The target is a CopY family transcriptional regulator from Pseudomonadota.

Target sequence: MDGLSRREREIINVLYRVGQATAAQVQEQLADPPSYTTVRTLLTILEGKGHVHHRVDGSRYVYEPAVAREHMGARAVETLLSTFYDNSVELMIAGMLDREEVPAEELDRLAEMIARARKDGR

Starting nanobody, numbered sequentially along the chain: QVQLVESGGGLVQAGDSLRLSCAASGLTFSSSDMGWFRQAPGREREFVASINWAGITTYGTDSVKGRFAISRDNAKNTMYLQMNSLKPEDTAVYYCAAMSLSSEDDAFDYWGQGTQVTVSS

Co-folded model of the target and the binder:
Amino acid sequence: MDGLSRREREIINVLYRVGQATAAQVQEQLADPPSYTTVRTLLTILEGKGHVHHRVDGSRYVYEPAVAREHMGARAVETLLSTFYDNSVELMIAGMLDREEVPAEELDRLAEMIARARKDGR
Amino acid sequence: QVQLVESGGGLVQAGDSLRLSCAASGLTFSSSDMGWFRQAPGREREFVASINWAGITTYGTDSVKGRFAISRDNAKNTMYLQMNSLKPEDTAVYYCAAMSLSSEDDAFDYWGQGTQVTVSS
């Protein structure tokens, strides 16, 4: 599914938690940390897989997640839709409404969001 | 002993191209990250481009991205910077830099002496 090893996932989770970090800072945040060279290698592998970017700050590498947290949620929703709901937002929402008591206030907010999207031509 | 030797600098006119080379020795080039930095008179040294050991490239600004292309040849232990559409603002001393995979300060630690690039209008 995600194609990531346990250590690779741990590194990405550190980056999401702290926002950005050097490889040394990532190493400090890992439980039972591997060597610095191993963390650098894993960060490079993750960058090649599109999960991490780096920039150069002064003369130092600083790493950050390639995909913002909110976009990661959107990708999870896309996977859920394709896996269980035939890529149908309607089927997903119907399933949620059949299973869950959604407060009226939340339903009103959802209706407002849908109306706004239709007005914008989406 | 690590040595980085830049070449290919010179005086050119705006719109010209130059190709800088950096010959590296005394380090394991294929596992090192390489970079180009530049410093114009009265300015702080700035990052131009880097290429890591896996071939992933990063550029410092949008104006450099699209005009400059960094590359490496591991068989020759050499890094290159192709500079196209040169502007007077590109006038600077260009430095080759290296970061070994085991560099624990996350920084480019090895530096060349620099090569002058001058772009006249």

All structures and changes in binding described here are predictions of a computational model, not measurements.

The first trial combines D33N in CDR1 with E104S in CDR3 and is predicted to be deleterious. In the starting binder, D33 forms a salt bridge with target R40 and both hydrogen-bonds to and packs against target Y61. Asparagine is similar in size but uncharged, and it retains only the packing, although binder S50 now contacts Y61. The short serine at 104 also gives up most of the glutamate's contact with target Y36. The lost charge pair is a plausible cause, but the two edits cannot be separated. The starting sequence remains the working design.

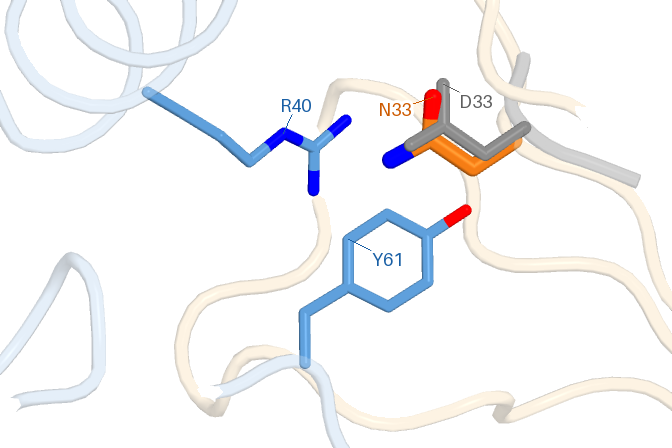
D33N beside target R40 and Y61, with the old side chain in gray, the new one in orange and target residues in blue. Only one of the repeated predictions is pictured each time, with dashes for its possible hydrogen bonds; the text counts only contacts that most of the models share.

In the second trial, D33Y alone is predicted to be strongly deleterious. The model finds no reliable placement for the binder, so no new contacts can be described. Tyrosine removes the negative charge facing target R40 and puts a large ring where a short side chain lay against target Y61. Either change could be responsible, and the edit is discarded.

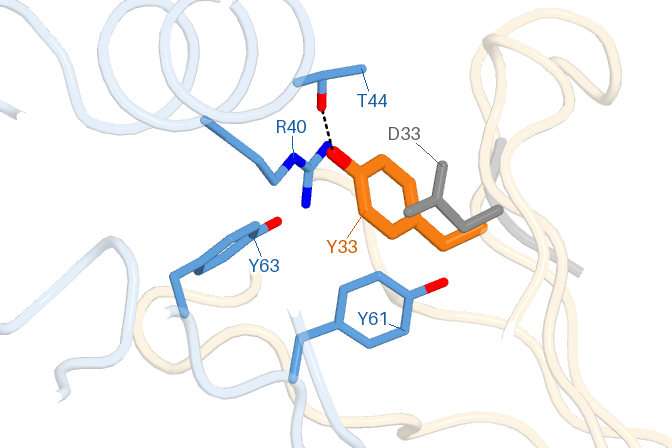
D33Y with target R40, T44, Y61 and Y63.

The third trial introduces S100N and S103N in CDR3, a pair predicted to be beneficial. The serines made backbone hydrogen bonds to target R40 and Y36, respectively, whereas neither asparagine holds a persistent contact. Elsewhere, binder S50 engages target Y61 and binder W53 gains a hydrogen bond to target T44, while binder D33 loses its hydrogen bond to Y61 and binder M99 its packing on R40. Any benefit thus seems indirect, perhaps arising from how the loop settles. Both edits enter the working design.

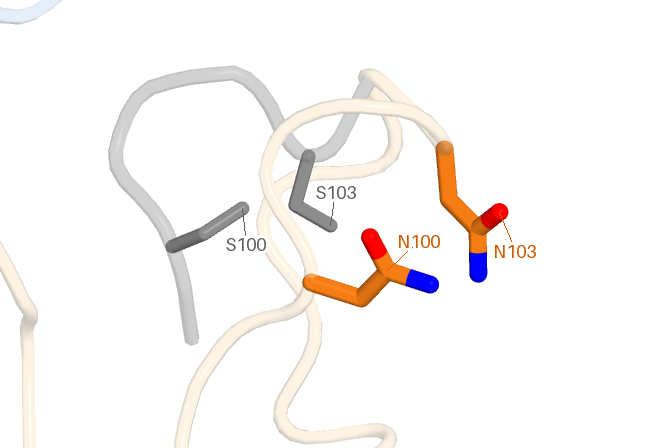
S100N and S103N, with the old binder superimposed on the new pose and no target residue near enough to draw.

For the fourth trial, S31I in CDR1 joins L101F and D106S in CDR3, with an effect predicted to be highly deleterious. Binder position 31 was marginal to begin with, and F101 finds new packing on target T37 and T41. The conspicuous loss is at binder 106. There, aspartate hydrogen-bonds to target T22 and Y36 and to the backbone of A23 and A24, at the start of a helix, where exposed amide groups typically favor a negative charge. Serine keeps bonds to Y36 and the Y61 backbone but loses T22, A23 and A24. This probably outweighs the new packing, though no edit is isolated, and none is kept.

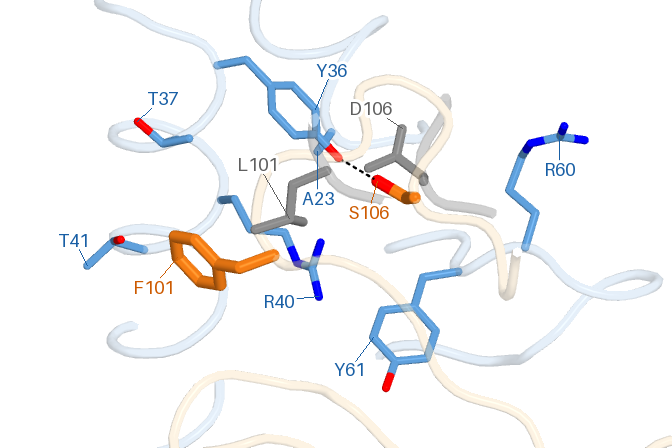
D106S and L101F among target A23, Y36, T37, R40, T41, R60 and Y61.

The fifth trial, E104I with D105W, is also predicted to be strongly deleterious. Isoleucine packs on target Y36 as the glutamate did, and tryptophan merely grazes target R60, much like the aspartate before it. Binder S50 loses target Y61 and binder D106 loses a backbone bond to Y36, but other contacts appear, so the contacts do not readily explain so large a decline. Replacing two acidic loop residues with hydrophobic ones may be unfavorable near the target's arginines. The working design is unchanged.

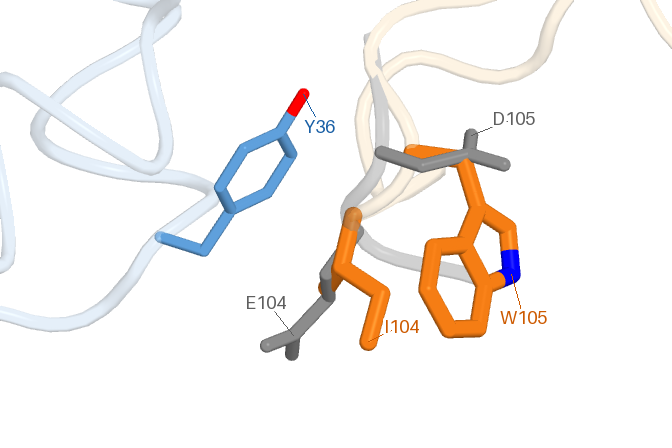
E104I and D105W next to target Y36.

Together, I56N in CDR2 and D105K and D106E in CDR3 make up the sixth trial and are predicted to be severely deleterious. No dependable bound arrangement emerges. Asparagine replaces a nonpolar side chain that rested on target E47, lysine brings positive charge near target R60, and glutamate may be too long for the hydrogen bonds that D106 makes around target T22 to A24. Any of these could contribute, and all three are dropped.

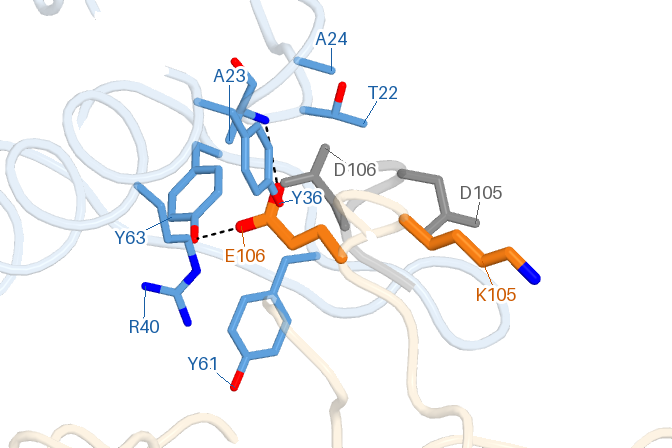
D106E and D105K with target T22, A23, A24, Y36, R40, Y61 and Y63.

W53F, the CDR2 edit of the seventh trial, is predicted to be neutral. Tryptophan packs on target T41 and T44 and hydrogen-bonds to T44. Phenylalanine cannot make that bond, but it stays against T44 and exchanges T41 for R40. A nonpolar ring on this target helix therefore appears sufficient. With no clear gain, the working design keeps tryptophan.

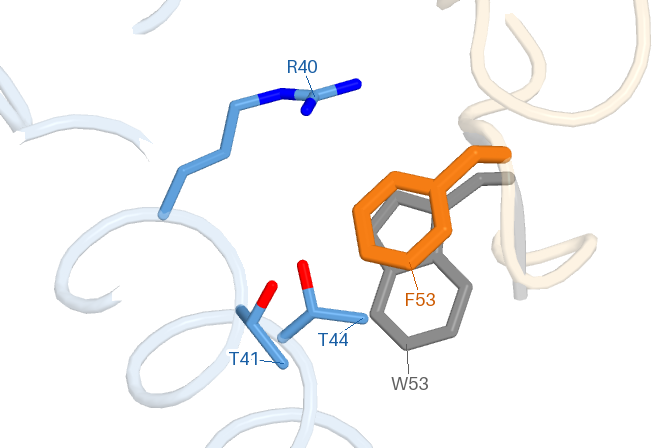
W53F against target R40, T41 and T44.

A neutral result is likewise predicted for I51Y, also in CDR2, in the eighth trial. Both side chains have only a glancing contact with target Y61, and the one other change is that binder S50 stops packing on that residue. The position seems to contribute little to the interface, and the edit is not retained.

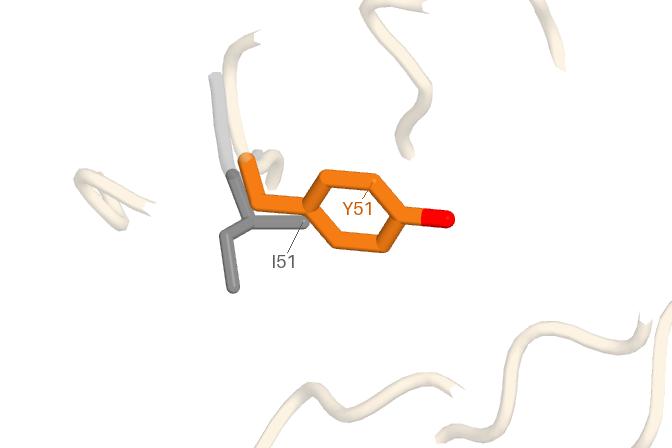
I51Y, with no target residue close enough to be shown.

The ninth trial combines N52S in CDR2 with L101M and F108Y in CDR3 and is predicted to be markedly deleterious. Binder position 52 remains peripheral, and M101 adds packing on target T37 to that on R40. Y108 preserves the phenylalanine's backbone bond to target S59 and its packing on S59 and Y61, while adding a hydrogen bond to Y61. Binder S50 and W53 lose hydrogen bonds, but other contacts form, leaving no evident explanation. Added contacts clearly do not guarantee a better prediction, and these edits are set aside.

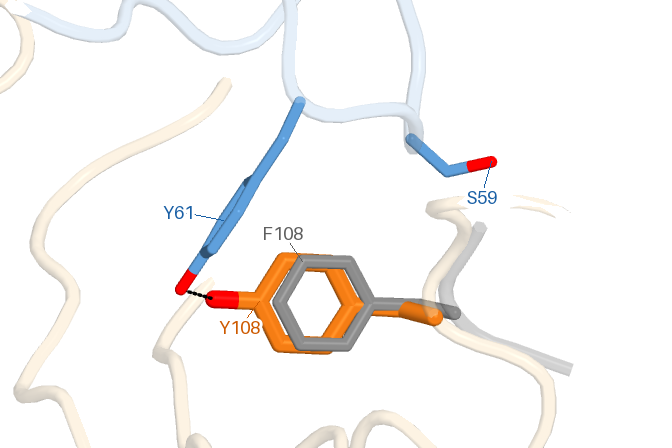
F108Y alongside target S59 and Y61.

In the tenth trial, the single CDR2 edit T58V is predicted to be beneficial. Threonine hydrogen-bonds to and packs against H54, on a target strand. Valine has nearly the same shape, with a methyl in place of the hydroxyl, and keeps only the packing. Binder S50 also loses its contacts with target Y61. A hydrogen bond must repay the cost of taking its partners out of water, and this one may not have done so, making a nonpolar contact preferable. V58 joins the working design.

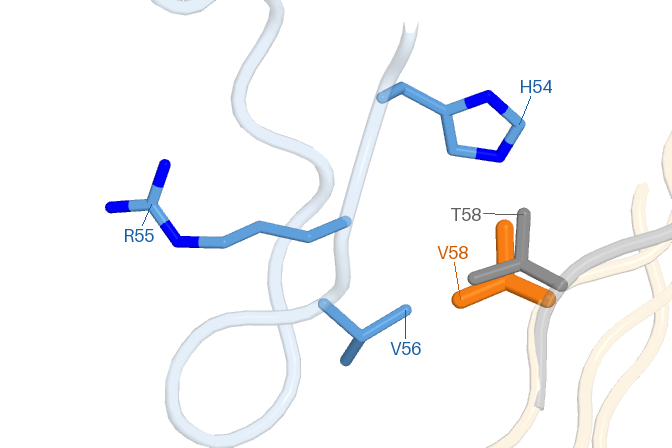
T58V near target H54, R55 and V56.

The eleventh trial brings W53F together with N100E and D105S, and the combination is predicted to be beneficial. F53 packs on target T44 alone, E100 has no lasting target contact, and the backbone hydrogen bond at binder 105 moves from target R60 to Y36. Binder D33 regains its bond to target Y61 and framework W111 meets target S59, although binder D106 loses some contact with target A23 and Y36. Since W53F was neutral in an earlier background, the CDR3 edits may matter more, with E100 perhaps attracted at a distance to target R40. No individual contribution is established, and all three are carried forward.

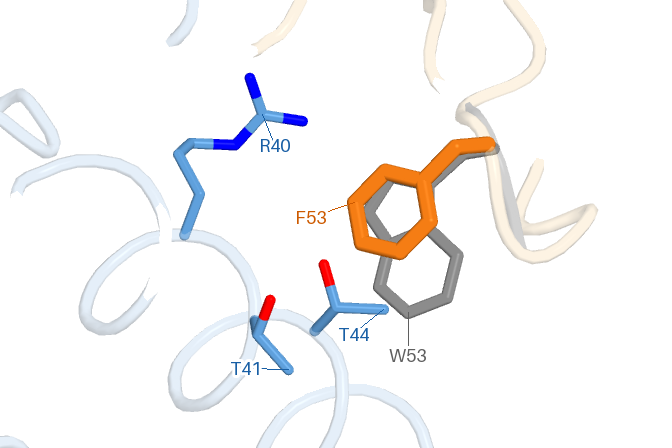
W53F with target R40, T41 and T44.

F53H, in the twelfth trial, is predicted to be strongly deleterious. Histidine still packs on target T44, and the other shifts are modest: binder F108 loses packing on target S59 while binder D106 recovers contact with target Y36. Because tryptophan and phenylalanine are both tolerated, the likeliest inference is that this site needs a more hydrophobic ring than the small, polar imidazole. Phenylalanine stays.

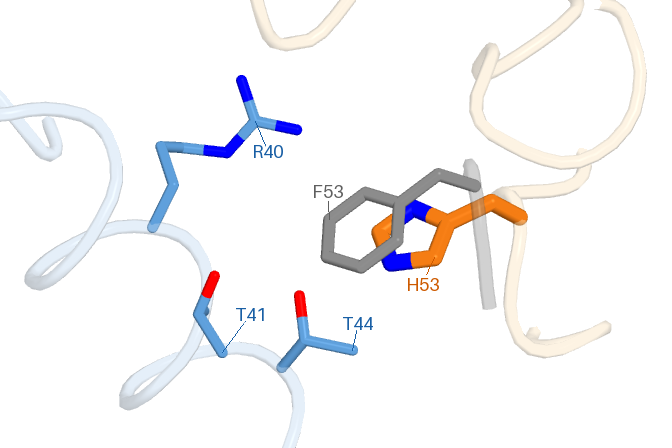
F53H facing target R40, T41 and T44.

The thirteenth trial makes the edit D33V, which is predicted to be severely deleterious. As with tyrosine, the binder cannot be placed with confidence. Valine is close to aspartate in size but can neither pair with target R40 nor hydrogen-bond to target Y61, which suggests that bulk alone does not explain the sensitivity of this position. D33 is retained.

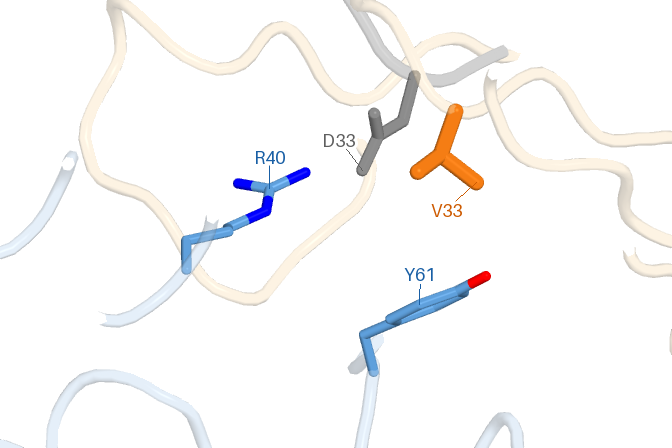
D33V next to target R40 and Y61.

D33L, A54L and E104S, spanning all three CDRs in the fourteenth trial, are predicted to be highly deleterious. L33 packs on target Y61 but has neither the salt bridge nor the hydrogen bond. L54 makes firmer contact with target T44 than alanine did, and S104 still lies against target Y36. Various contacts shift elsewhere, including the loss of binder D106 packing on target R60. The result fits a requirement for charge at binder 33, though the other edits may share the cost. None is adopted.

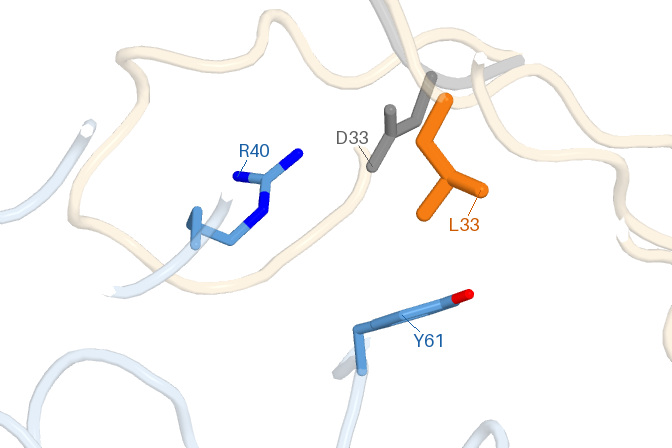
D33L with target R40 and Y61.

In the fifteenth trial, I56V is predicted to be deleterious. Isoleucine packs against target E47, presumably on the nonpolar part of that residue, whereas valine, one carbon shorter, only brushes E47 and H54. The extra reach appears useful, and the working design keeps I56.

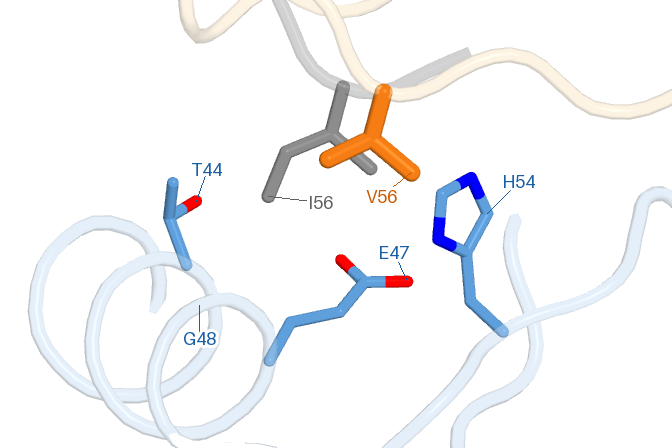
I56V among target T44, E47, G48 and H54.

The sixteenth trial, D33G, is predicted to be strongly deleterious. Glycine loses the salt bridge to target R40 and nearly all contact with target Y61, and new contacts from binder S105 and D106 do not compensate. Glycine cannot crowd its neighbors, so the loss of the carboxylate is the simplest explanation common to every replacement tried here. The edit is rejected.

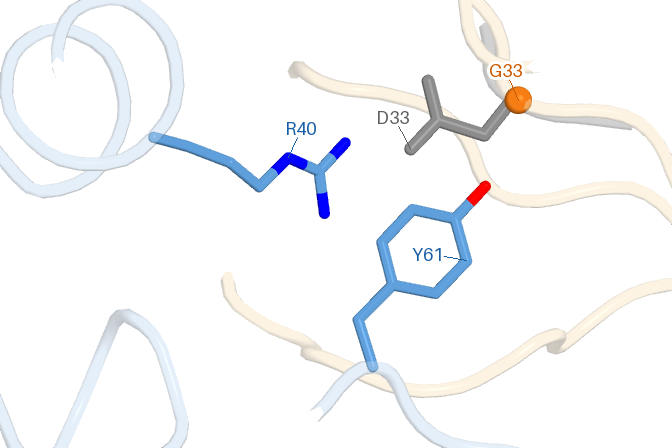
D33G beside target R40 and Y61.

The best design overall is the working design from the eleventh trial, which differs from the start by W53F, T58V, S100E, S103N and D105S. Its interface is modelled with confidence, and it is predicted to bind far better than the starting nanobody.

Final sequence: QVQLVESGGGLVQAGDSLRLSCAASGLTFSSSDMGWFRQAPGREREFVASINFAGITVYGTDSVKGRFAISRDNAKNTMYLQMNSLKPEDTAVYYCAAMELSNESDAFDYWGQGTQVTVSS

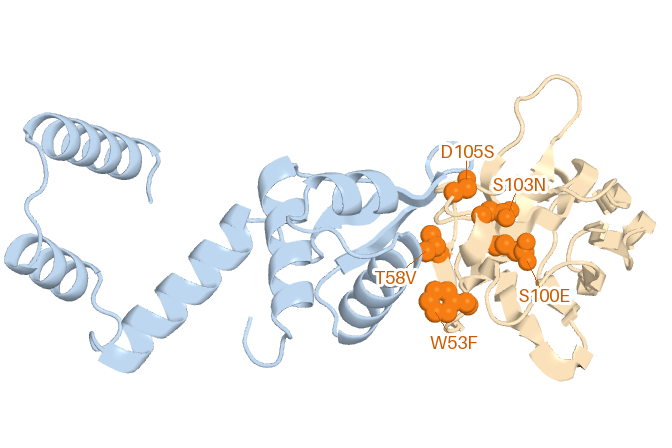
The final complex, with the target in pale blue, the binder in pale orange and side chains that differ from the start as orange spheres.

Against this target, the predictions favor a binder anchored by two aspartates. D33 pairs with target R40 and hydrogen-bonds to Y61, and every design that replaces it fares worse. D106 bonds to target T22, Y36 and the A23 and A24 backbone and, in the final design, forms a salt bridge with R60, although it was only ever replaced alongside other edits. Around these, the predictions favor nonpolar packing from CDR2: phenylalanine or tryptophan at 53 on target T44, isoleucine at 56 on target E47, and valine at 58 on target H54. Binder L101 covers target T37 and R40, F108 rests on target S59 and Y61, and framework F37 and F47 meet target V56. Polar residues suit binder positions 100, 103 and 105. The predictions disfavor removing either anchoring charge, placing histidine at 53, shortening 56, or making 104 and 105 hydrophobic together, and they give no reason to pursue extra hydrogen bonds for their own sake.